# Reading a nanobody interface on a TPR protein

The target is a TPR repeat-containing protein from the cyanobacterium *Anabaena*, possibly one domain of it. TPR repeats are pairs of helices that often serve as platforms for binding other proteins.

Target sequence: MAIANAYKKQYSISFVYSSYLLGLVTGHVLKIWNSKHREYSNGNHEIAIDCFSRVILDQRTLASFLVKFGMETLDATGNVKYLSKAIELDNNLKHDYRLFERLGISYYNIAKANSEKFSENIEKSIINFQLALGLNPGNPNLSNYLANAKQLNQHEN

The binder is a nanobody, a single antibody domain that usually makes most of its contacts through three loops, CDR1 to CDR3. Its residues are numbered sequentially along the chain shown, not by an antibody scheme.

Starting nanobody sequence: EVQLVESGGGLVQTGGSLRLSCTASGSILRFNLMGWYRQVPGTQYELVAGIYRDGYIIYEDSVKGRFTISRDNAKNTLYLQMNSLKPEDTGMYYCAGLIIREDSWSWGQGTQVTVSS

Predicted complex (target, then binder):
């Protein structure tokens, strides 16, 4: 009852980010979605973003939440959806190479898992690793990620 | 290939100012990310200040409030105004730009900045 009422109301980021309420809102939204839409394993993330945007009205606050939520999500498609939306909402996030590093990894994993859209996803992986390396040059992990993505692209094409 | 040429480095005392310039042989709007990088010999490069194609600017934390990046798209020139210089700002400064579509970086030859105590 309190969770449903909290979901319907506009709340500040500190209220939504509280460990108690944020966890309950997030879990409740995903449970309702999954229980009602058994065929939406790929689509849950768009509806989750819509639900979060109805609770968190400030765009910078929503972007900050989506970064945290996206980084904690185990699903590569979810990582891409939440982090990409966060960067769209808040240009300040473009300084953080870790977001582009994570996007690069997530697109790489999506490309490996889906041969139909391999070329599109591996190109996005490379783009994100290039941006991450531009923001943090000389990082050996980023250099290796970029090299691996380029090698995979050459092998499959 | 877009070529980059830096100028404006030199020797300056602590608290002084320098203005670096980077002139490109072509449109700097071709770069998805363009910026100033510095290296102290024996260390890795670090991004000092960058500008995305859409004009969004980023700074390394240690230079915020002291350095200002700007560009003149009509002159194909990137600038770095460096104020309140410290000895730890000493290094070789490079202008560089990333063109994602071409999977290429353009780098200048560098300009030395030396800040004395």
């Amino acid at each position: 009852m309190a969770i449903a009422n909290a979901y319907k109301k506009q709340y500040s980021i500190s209220f939504v980010y509280s460990s108690y309420l944020l966890g309950l809102v997030t879990g409740h939204v995903l449970k309702i979605w999954n229980s009602k839409h058994r065929e939406y394993s790929n689509g849950n993330h768009e509806i989750a973003i819509d639900c979060f945007s109805r609770v968190i009205l400030d765009q910078r606050t929503l972007a900050s939440f989506l970064v945290k939520f996206g980084m904690e999500t185990l699903d590569a498609t979810g990582n891409v959806k939440y982090l990409s939306k966060a960067i769209e909402l808040d240009n300040n996030l473009k300084h953080d190479y870790r977001l582009f590093e994570r996007l690069g990894i997530s697109y790489y994993n999506i490309a490996k898992a889906n041969s139909e859209k391999f070329s599109e996803n591996i190109e996005k992986s490379i783009i994100n690793f290039q941006l991450a390396l531009g923001l943090n040059p000389g990082n050996p992990n980023l250099s290796n990620y970029l090299a691996n993505a380029k090698q995979l692209n050459q092998h499959e094409n | 290939e877009v070529q980059l040429v830096e100028s404006g480095g030199g020797l300056v005392q602590t608290g002084g100012s320098l203005r670096l310039s980077c002139t490109a042989s072509g449109s700097i709007l071709r770069f998805n990310l363009m910026g100033w990088y510095r290296q102290v010999p024996g260390t890795q490069y670090e991004l000092v200040a960058g500008i995305y194609r859409d004009g969004y600017i980023i700074y390394e934390d240690s230079v915020k409030g002291r350095f200002t990046i700007s560009r003149d798209n009509a002159k194909n020139t990137l600038y770095l105004q460096m104020n309140s210089l410290k000895p730890e700002d000493t290094g070789m400064y490079y202008c560089a730009g990333l063109i994602i579509r071409e999977d290429s970086w353009s780098w200048g030859q560098g300009t030395q900045v030396t800040v004395s105590s």

The site is a mostly helical surface with two characters. One end is polar: Asn91, Asn92, Lys94 and His95 of the target face Tyr52, Asp54, Tyr56 and Ile58 in the binder's CDR2. The other is greasier: target residues Ile127, Gln130, Leu131, Gly134 and Leu135 lie near CDR1, CDR3 and part of the framework, which also reaches Pro137 and Gly138 in a loop.

Every structure and every effect described here is computed, resting on how a structure prediction model rates the interface, and nothing has been measured. Each trial changes the parent sequence, meaning the best design so far.

## Trial 1: L98I

Leu98 sits in CDR3 and packs against the target's Gln130. The replacement, isoleucine, is also nonpolar and has the same number of atoms, but its side chain branches nearer the backbone. Can the two be swapped freely here?

Prediction: L98I is less likely to bind, by the model, so Leu98 stays. No reliable placement emerges for Ile98, and the contacts do not explain the drop. A plausible inference is that the shape of the side chain matters, since size and polarity hardly change.

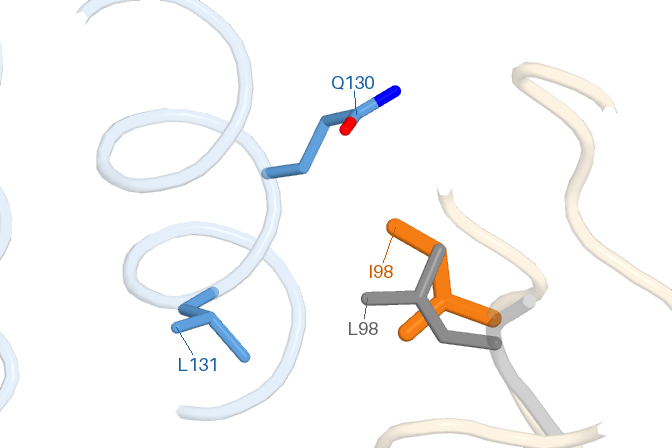
L98I in close-up, with the old side chain gray, the new one orange and target residues Gln130 and Leu131 blue. Only one of the repeated predictions is pictured each time, with dashes for its possible hydrogen bonds; the text goes by what most predictions agree on, which may be fewer bonds.

## Trial 2: Y52F

Tyr52, in CDR2, packs on the target's Lys94, and its side chain hydrogen-bonds to that residue's backbone. Phenylalanine keeps the aromatic ring but lacks the hydroxyl group. Is the ring enough?

Prediction: Y52F is predicted to bind worse, and the parent sequence is unchanged. The model gives no trustworthy set of contacts for Phe52. The likely reason is the missing hydroxyl, without which the side chain cannot form the hydrogen bond.

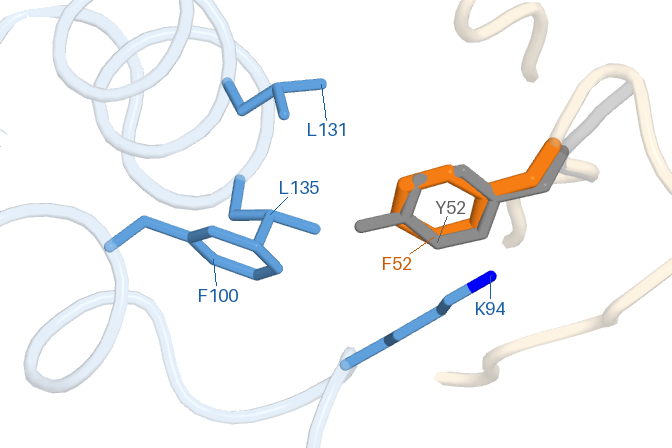
Y52F in close-up, with target residues Lys94, Phe100, Leu131 and Leu135.

## Trial 3: Y56H

Tyr56, also in CDR2, packs on Asn91, Asn92 and Lys94 of the target. It hydrogen-bonds to Asn92 and to the backbone of Asn91. Histidine is smaller, but it is aromatic and can still hydrogen-bond. Does it fill the role?

Prediction: The replacement is predicted to be deleterious, and Tyr56 is kept. His56 has no dependable position in the model. Its smaller ring probably covers less of this polar patch.

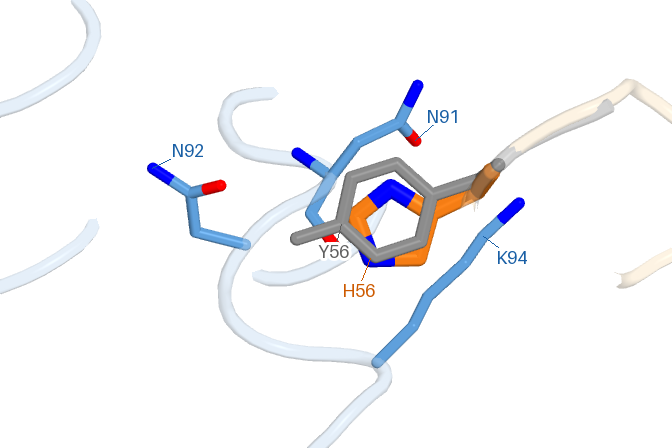
Y56H in close-up, laid onto the earlier design's pose, with target residues Asn91, Asn92 and Lys94.

## Trial 4: D103P

Asp103 in CDR3 hydrogen-bonds to the target's Gln130 and forms a salt bridge with its Lys150. Proline has no charge and a rigid ring. What happens when it takes this place?

Prediction: Binding is predicted to be weaker with D103P, so the parent sequence stands. The model is unsure where Pro103 belongs. The loss of the negative charge that paired with Lys150 is a reasonable explanation.

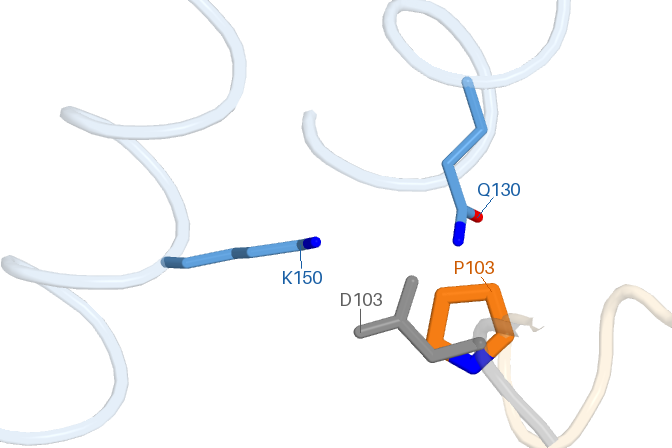
D103P in close-up, laid onto the earlier design's pose, with target residues Gln130 and Lys150.

## Trial 5: D103I

The same aspartate, with the same partners on the target, Gln130 and Lys150, is now replaced by isoleucine. This side chain is greasy and flexible where proline is rigid. Does a nonpolar group suit the spot?

Prediction: D103I is predicted to diminish binding, and Asp103 remains. Again no clear contacts can be read for the new residue. Like proline, isoleucine cannot form a salt bridge with Lys150, which may account for both results.

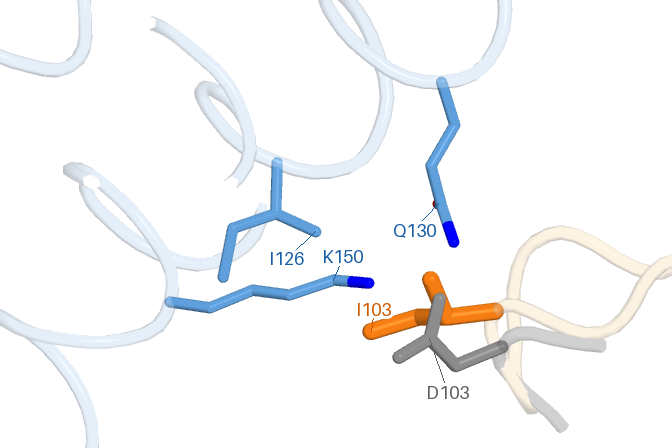
D103I in close-up, laid onto the earlier design's pose, with target residues Ile126, Gln130 and Lys150.

## Trial 6: Y56G

Tyr56 comes up again, with its packing on Asn91, Asn92 and Lys94 of the target and its hydrogen bonds to the two asparagines. Glycine has no side chain beyond a hydrogen atom. How much does the interface depend on what is removed?

Prediction: The glycine version is less likely to bind, by the model, and is not carried forward. The predicted pose around Gly56 is too uncertain to interpret. The simplest inference is that glycine has nothing with which to replace the tyrosine's packing or side-chain hydrogen bonds.

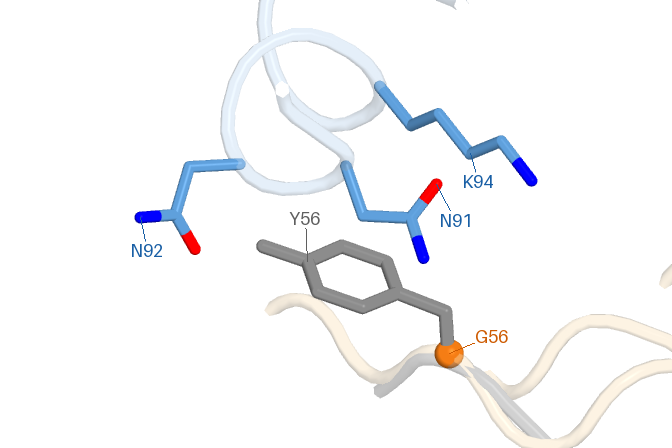
Y56G in close-up, laid onto the earlier design's pose, with target residues Asn91, Asn92 and Lys94.

## Trial 7: E102R

Glu102 lies in CDR3 beside Asp103, but makes no steady contact with the target. Arginine reverses its charge from negative to positive. Can a residue that touches nothing make a difference?

Prediction: E102R is predicted to bind better, and it joins the parent sequence. Arg102 makes no steady contact either, but the modelled contacts shift around it. Binder residue Leu33 moves its packing from Gly134 to Leu131, Tyr37 now packs on Gly134, and Leu98 adds Leu131, while Ile100 loses Ile127 and Leu131. These mixed changes do not clearly explain the gain.

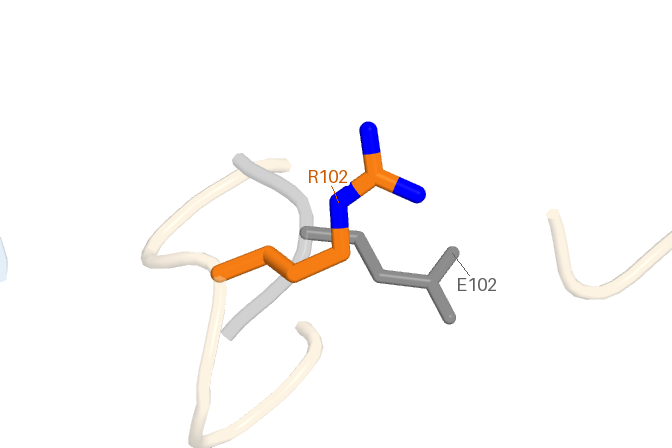
E102R in close-up, where no target residue is close enough to be drawn.

## Trial 8: Y52L

With Arg102 now in the parent sequence, Tyr52 still packs on the target's Lys94 and hydrogen-bonds to its backbone. Leucine is nonpolar, with neither ring nor hydroxyl. Will it do?

Prediction: Predicted binding is far weaker, so Tyr52 is retained. No firm contacts are modelled for Leu52. Like phenylalanine, leucine cannot make the side-chain hydrogen bond, and here the aromatic ring is gone too.

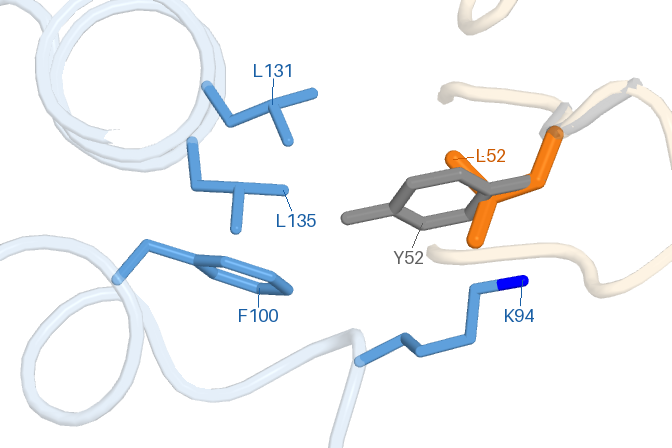
Y52L in close-up, laid onto the earlier design's pose, with target residues Lys94, Phe100, Leu131 and Leu135.

## Trial 9: D54K

Asp54 in CDR2 forms a salt bridge with the target's Lys94. Lysine swaps the negative charge for a positive one. What does that do to the pairing?

Prediction: D54K is predicted to be strongly deleterious, and the parent sequence keeps its aspartate. The model cannot place Lys54 with confidence. Two positive charges repel, so an attraction has probably become a clash of charges.

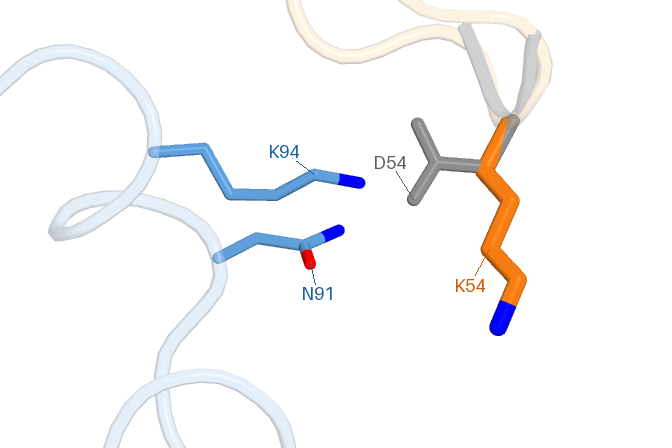
D54K in close-up, laid onto the earlier design's pose, with target residues Asn91 and Lys94.

## Trial 10: N32R

Asn32 in CDR1 only grazes Ile127 and Leu131, two greasy residues of the target. Arginine is longer and positively charged. Does the extra reach help?

Prediction: The arginine version is much less likely to bind, by the model, and Asn32 stays. Its contacts cannot be read reliably. A charged group near two nonpolar side chains is a poor match, which may be the reason.

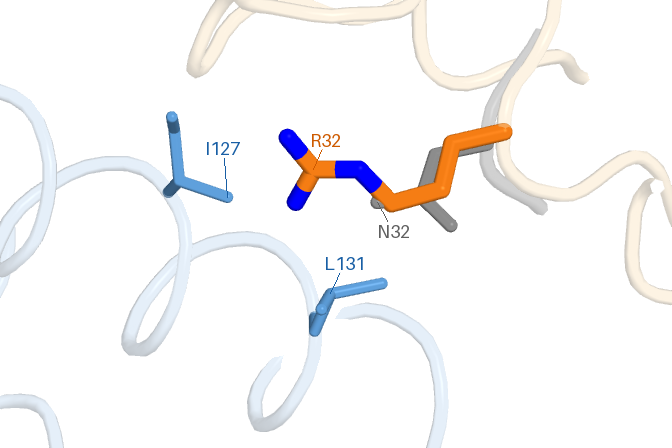
N32R in close-up, laid onto the earlier design's pose, with target residues Ile127 and Leu131.

## Trial 11: L98I

This replacement returns in a new setting. With Arg102 present, Leu98 packs on the target's Leu131 as well as Gln130. Does isoleucine fare differently now?

Prediction: L98I is predicted to bind much worse than the current parent sequence, which is left as it was. Ile98 once more lacks a settled pose. Since isoleucine is just as greasy as leucine, the difference in shape remains the likeliest, though unproven, cause.

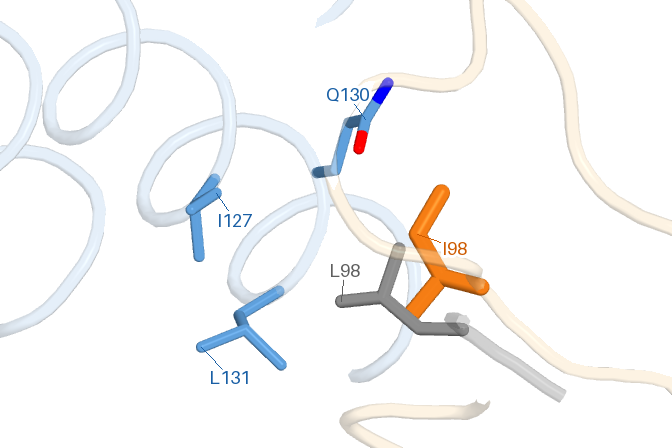
L98I in close-up on the parent carrying E102R, with target residues Ile127, Gln130 and Leu131.

## Trial 12: W105H

Trp105 in CDR3 packs on Gln130 and Gly134 of the target, and hydrogen-bonds to Gln130 through both its side chain and its backbone. Histidine is aromatic and polar, but much smaller. Can it stand in for tryptophan?

Prediction: W105H is predicted to diminish binding greatly, and Trp105 remains. The model offers no secure contacts for His105. The loss of broad packing surface is a likely factor.

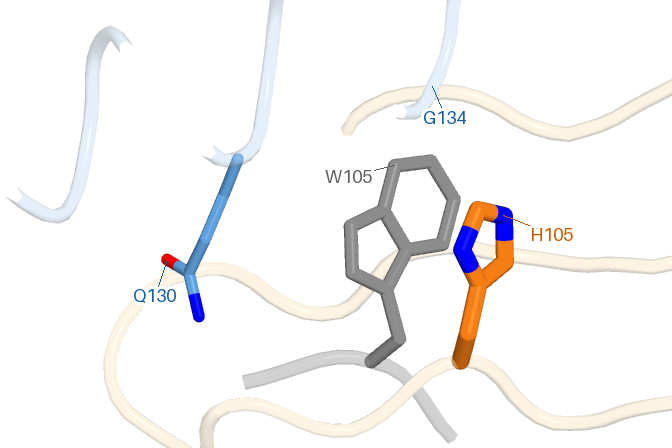
W105H in close-up, with target residues Gln130 and Gly134.

## Trial 13: Y56L

In the current parent sequence, Tyr56 packs on the target's Asn91, Asn92 and Lys94 and hydrogen-bonds to Asn92. Leucine offers bulk without polarity. Is bulk what counts?

Prediction: Much weaker binding is predicted, so Y56L is dropped. Leu56 takes up no convincing position. Its side chain cannot hydrogen-bond, which fits poorly with a patch rich in asparagine.

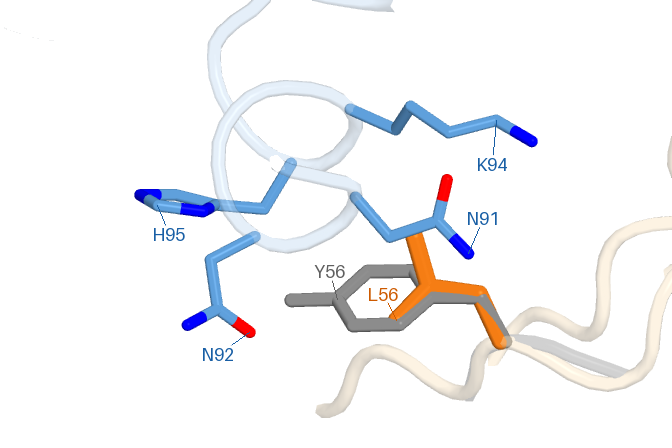
Y56L in close-up, laid onto the earlier design's pose, with target residues Asn91, Asn92, Lys94 and His95.

## Trial 14: D54N

Asp54 still has its salt bridge with the target's Lys94. Asparagine is nearly the same size and remains polar, but is neutral. Is the charge itself needed?

Prediction: D54N is predicted to be highly deleterious, and aspartate is kept. Where Asn54 would sit is left unresolved. As size and polarity are largely preserved, the lost negative charge is the natural suspect.

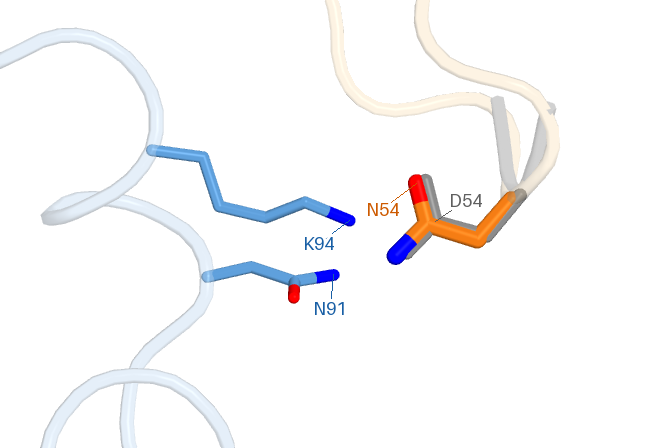
D54N in close-up, laid onto the earlier design's pose, with target residues Asn91 and Lys94.

## Trial 15: N32L

Asn32 still does no more than graze the target's Ile127 and Leu131. Leucine is similar in size but nonpolar. How does it compare with the asparagine?

Prediction: N32L is predicted to boost binding greatly, and it joins E102R in the parent sequence. Leu32 now packs on Ile127. Elsewhere, Tyr52 gains packing on Leu131, and Leu98 on Ile127. A greasy side chain beside greasy neighbors is the probable benefit.

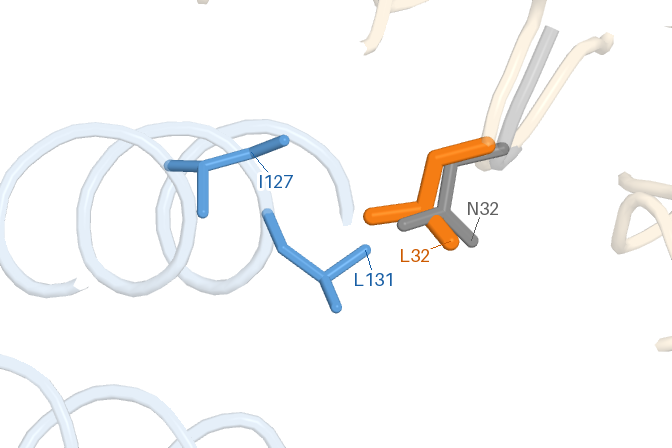
N32L in close-up, with target residues Ile127 and Leu131.

## Trial 16: L98Y

Leu98 now packs on three target residues: Ile127, Gln130 and Leu131. Tyrosine is larger, aromatic and partly polar. Does the site welcome the added size?

Prediction: The tyrosine version is far less likely to bind, by the model, and Leu98 is retained. No dependable contacts are found for Tyr98. It may simply be too bulky for a place that leucine fills.

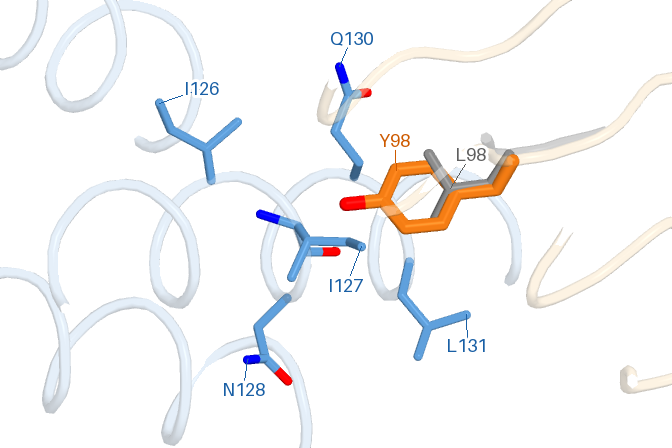
L98Y in close-up, laid onto the earlier design's pose, with target residues Ile126, Ile127, Asn128, Gln130 and Leu131.

## The overall best design

The best design carries two replacements, E102R + N32L, and is predicted to bind far better than the starting nanobody.

Final nanobody sequence: EVQLVESGGGLVQTGGSLRLSCTASGSILRFLLMGWYRQVPGTQYELVAGIYRDGYIIYEDSVKGRFTISRDNAKNTLYLQMNSLKPEDTGMYYCAGLIIRRDSWSWGQGTQVTVSS

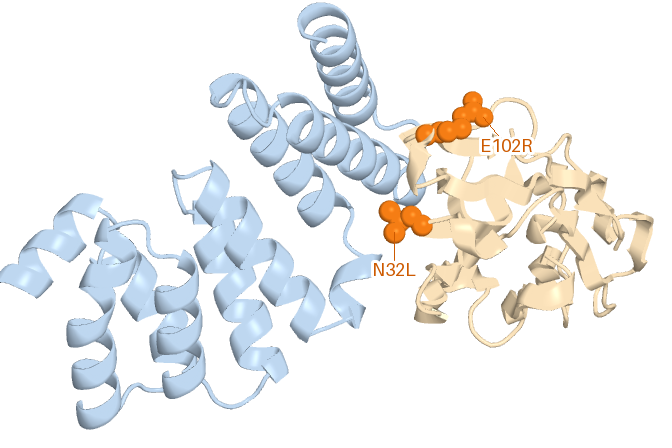
The whole final complex, with the target pale blue, the binder pale orange and the side chains that differ from the start shown as orange spheres.

## What this target wants from a binder

At the polar end, the predictions favor keeping Asp54 negative opposite the target's Lys94: both a neutral and a positive replacement do badly. They favor tyrosine at position 52, where neither phenylalanine nor leucine suffices, and at position 56, where histidine, glycine and leucine all fall short. A ring with a hydroxyl group seems to suit both places.

At the greasier end, the predictions favor leucine at position 32, near Ile127 and Leu131, and disfavor arginine there. Position 98 also favors leucine, over both isoleucine and tyrosine, so being nonpolar is not enough. Trp105 should stay large, though only histidine is tested against it.

Asp103 is harder to read. Proline and isoleucine both do worse, yet in the final model its salt bridge with Lys150 is gone. It instead packs on Ile126 and Ile127, hydrogen-bonds to Gln130 through its backbone, and lies near the like-charged Glu123. Keeping it is favored, but the reason is open.

Arginine at position 102 is favored without touching the target, so contacts alone do not tell the whole story. Leu33, Tyr37, Leu47 and Ile58 also contact the target in the final model, but no trial changes them, and their importance remains unknown.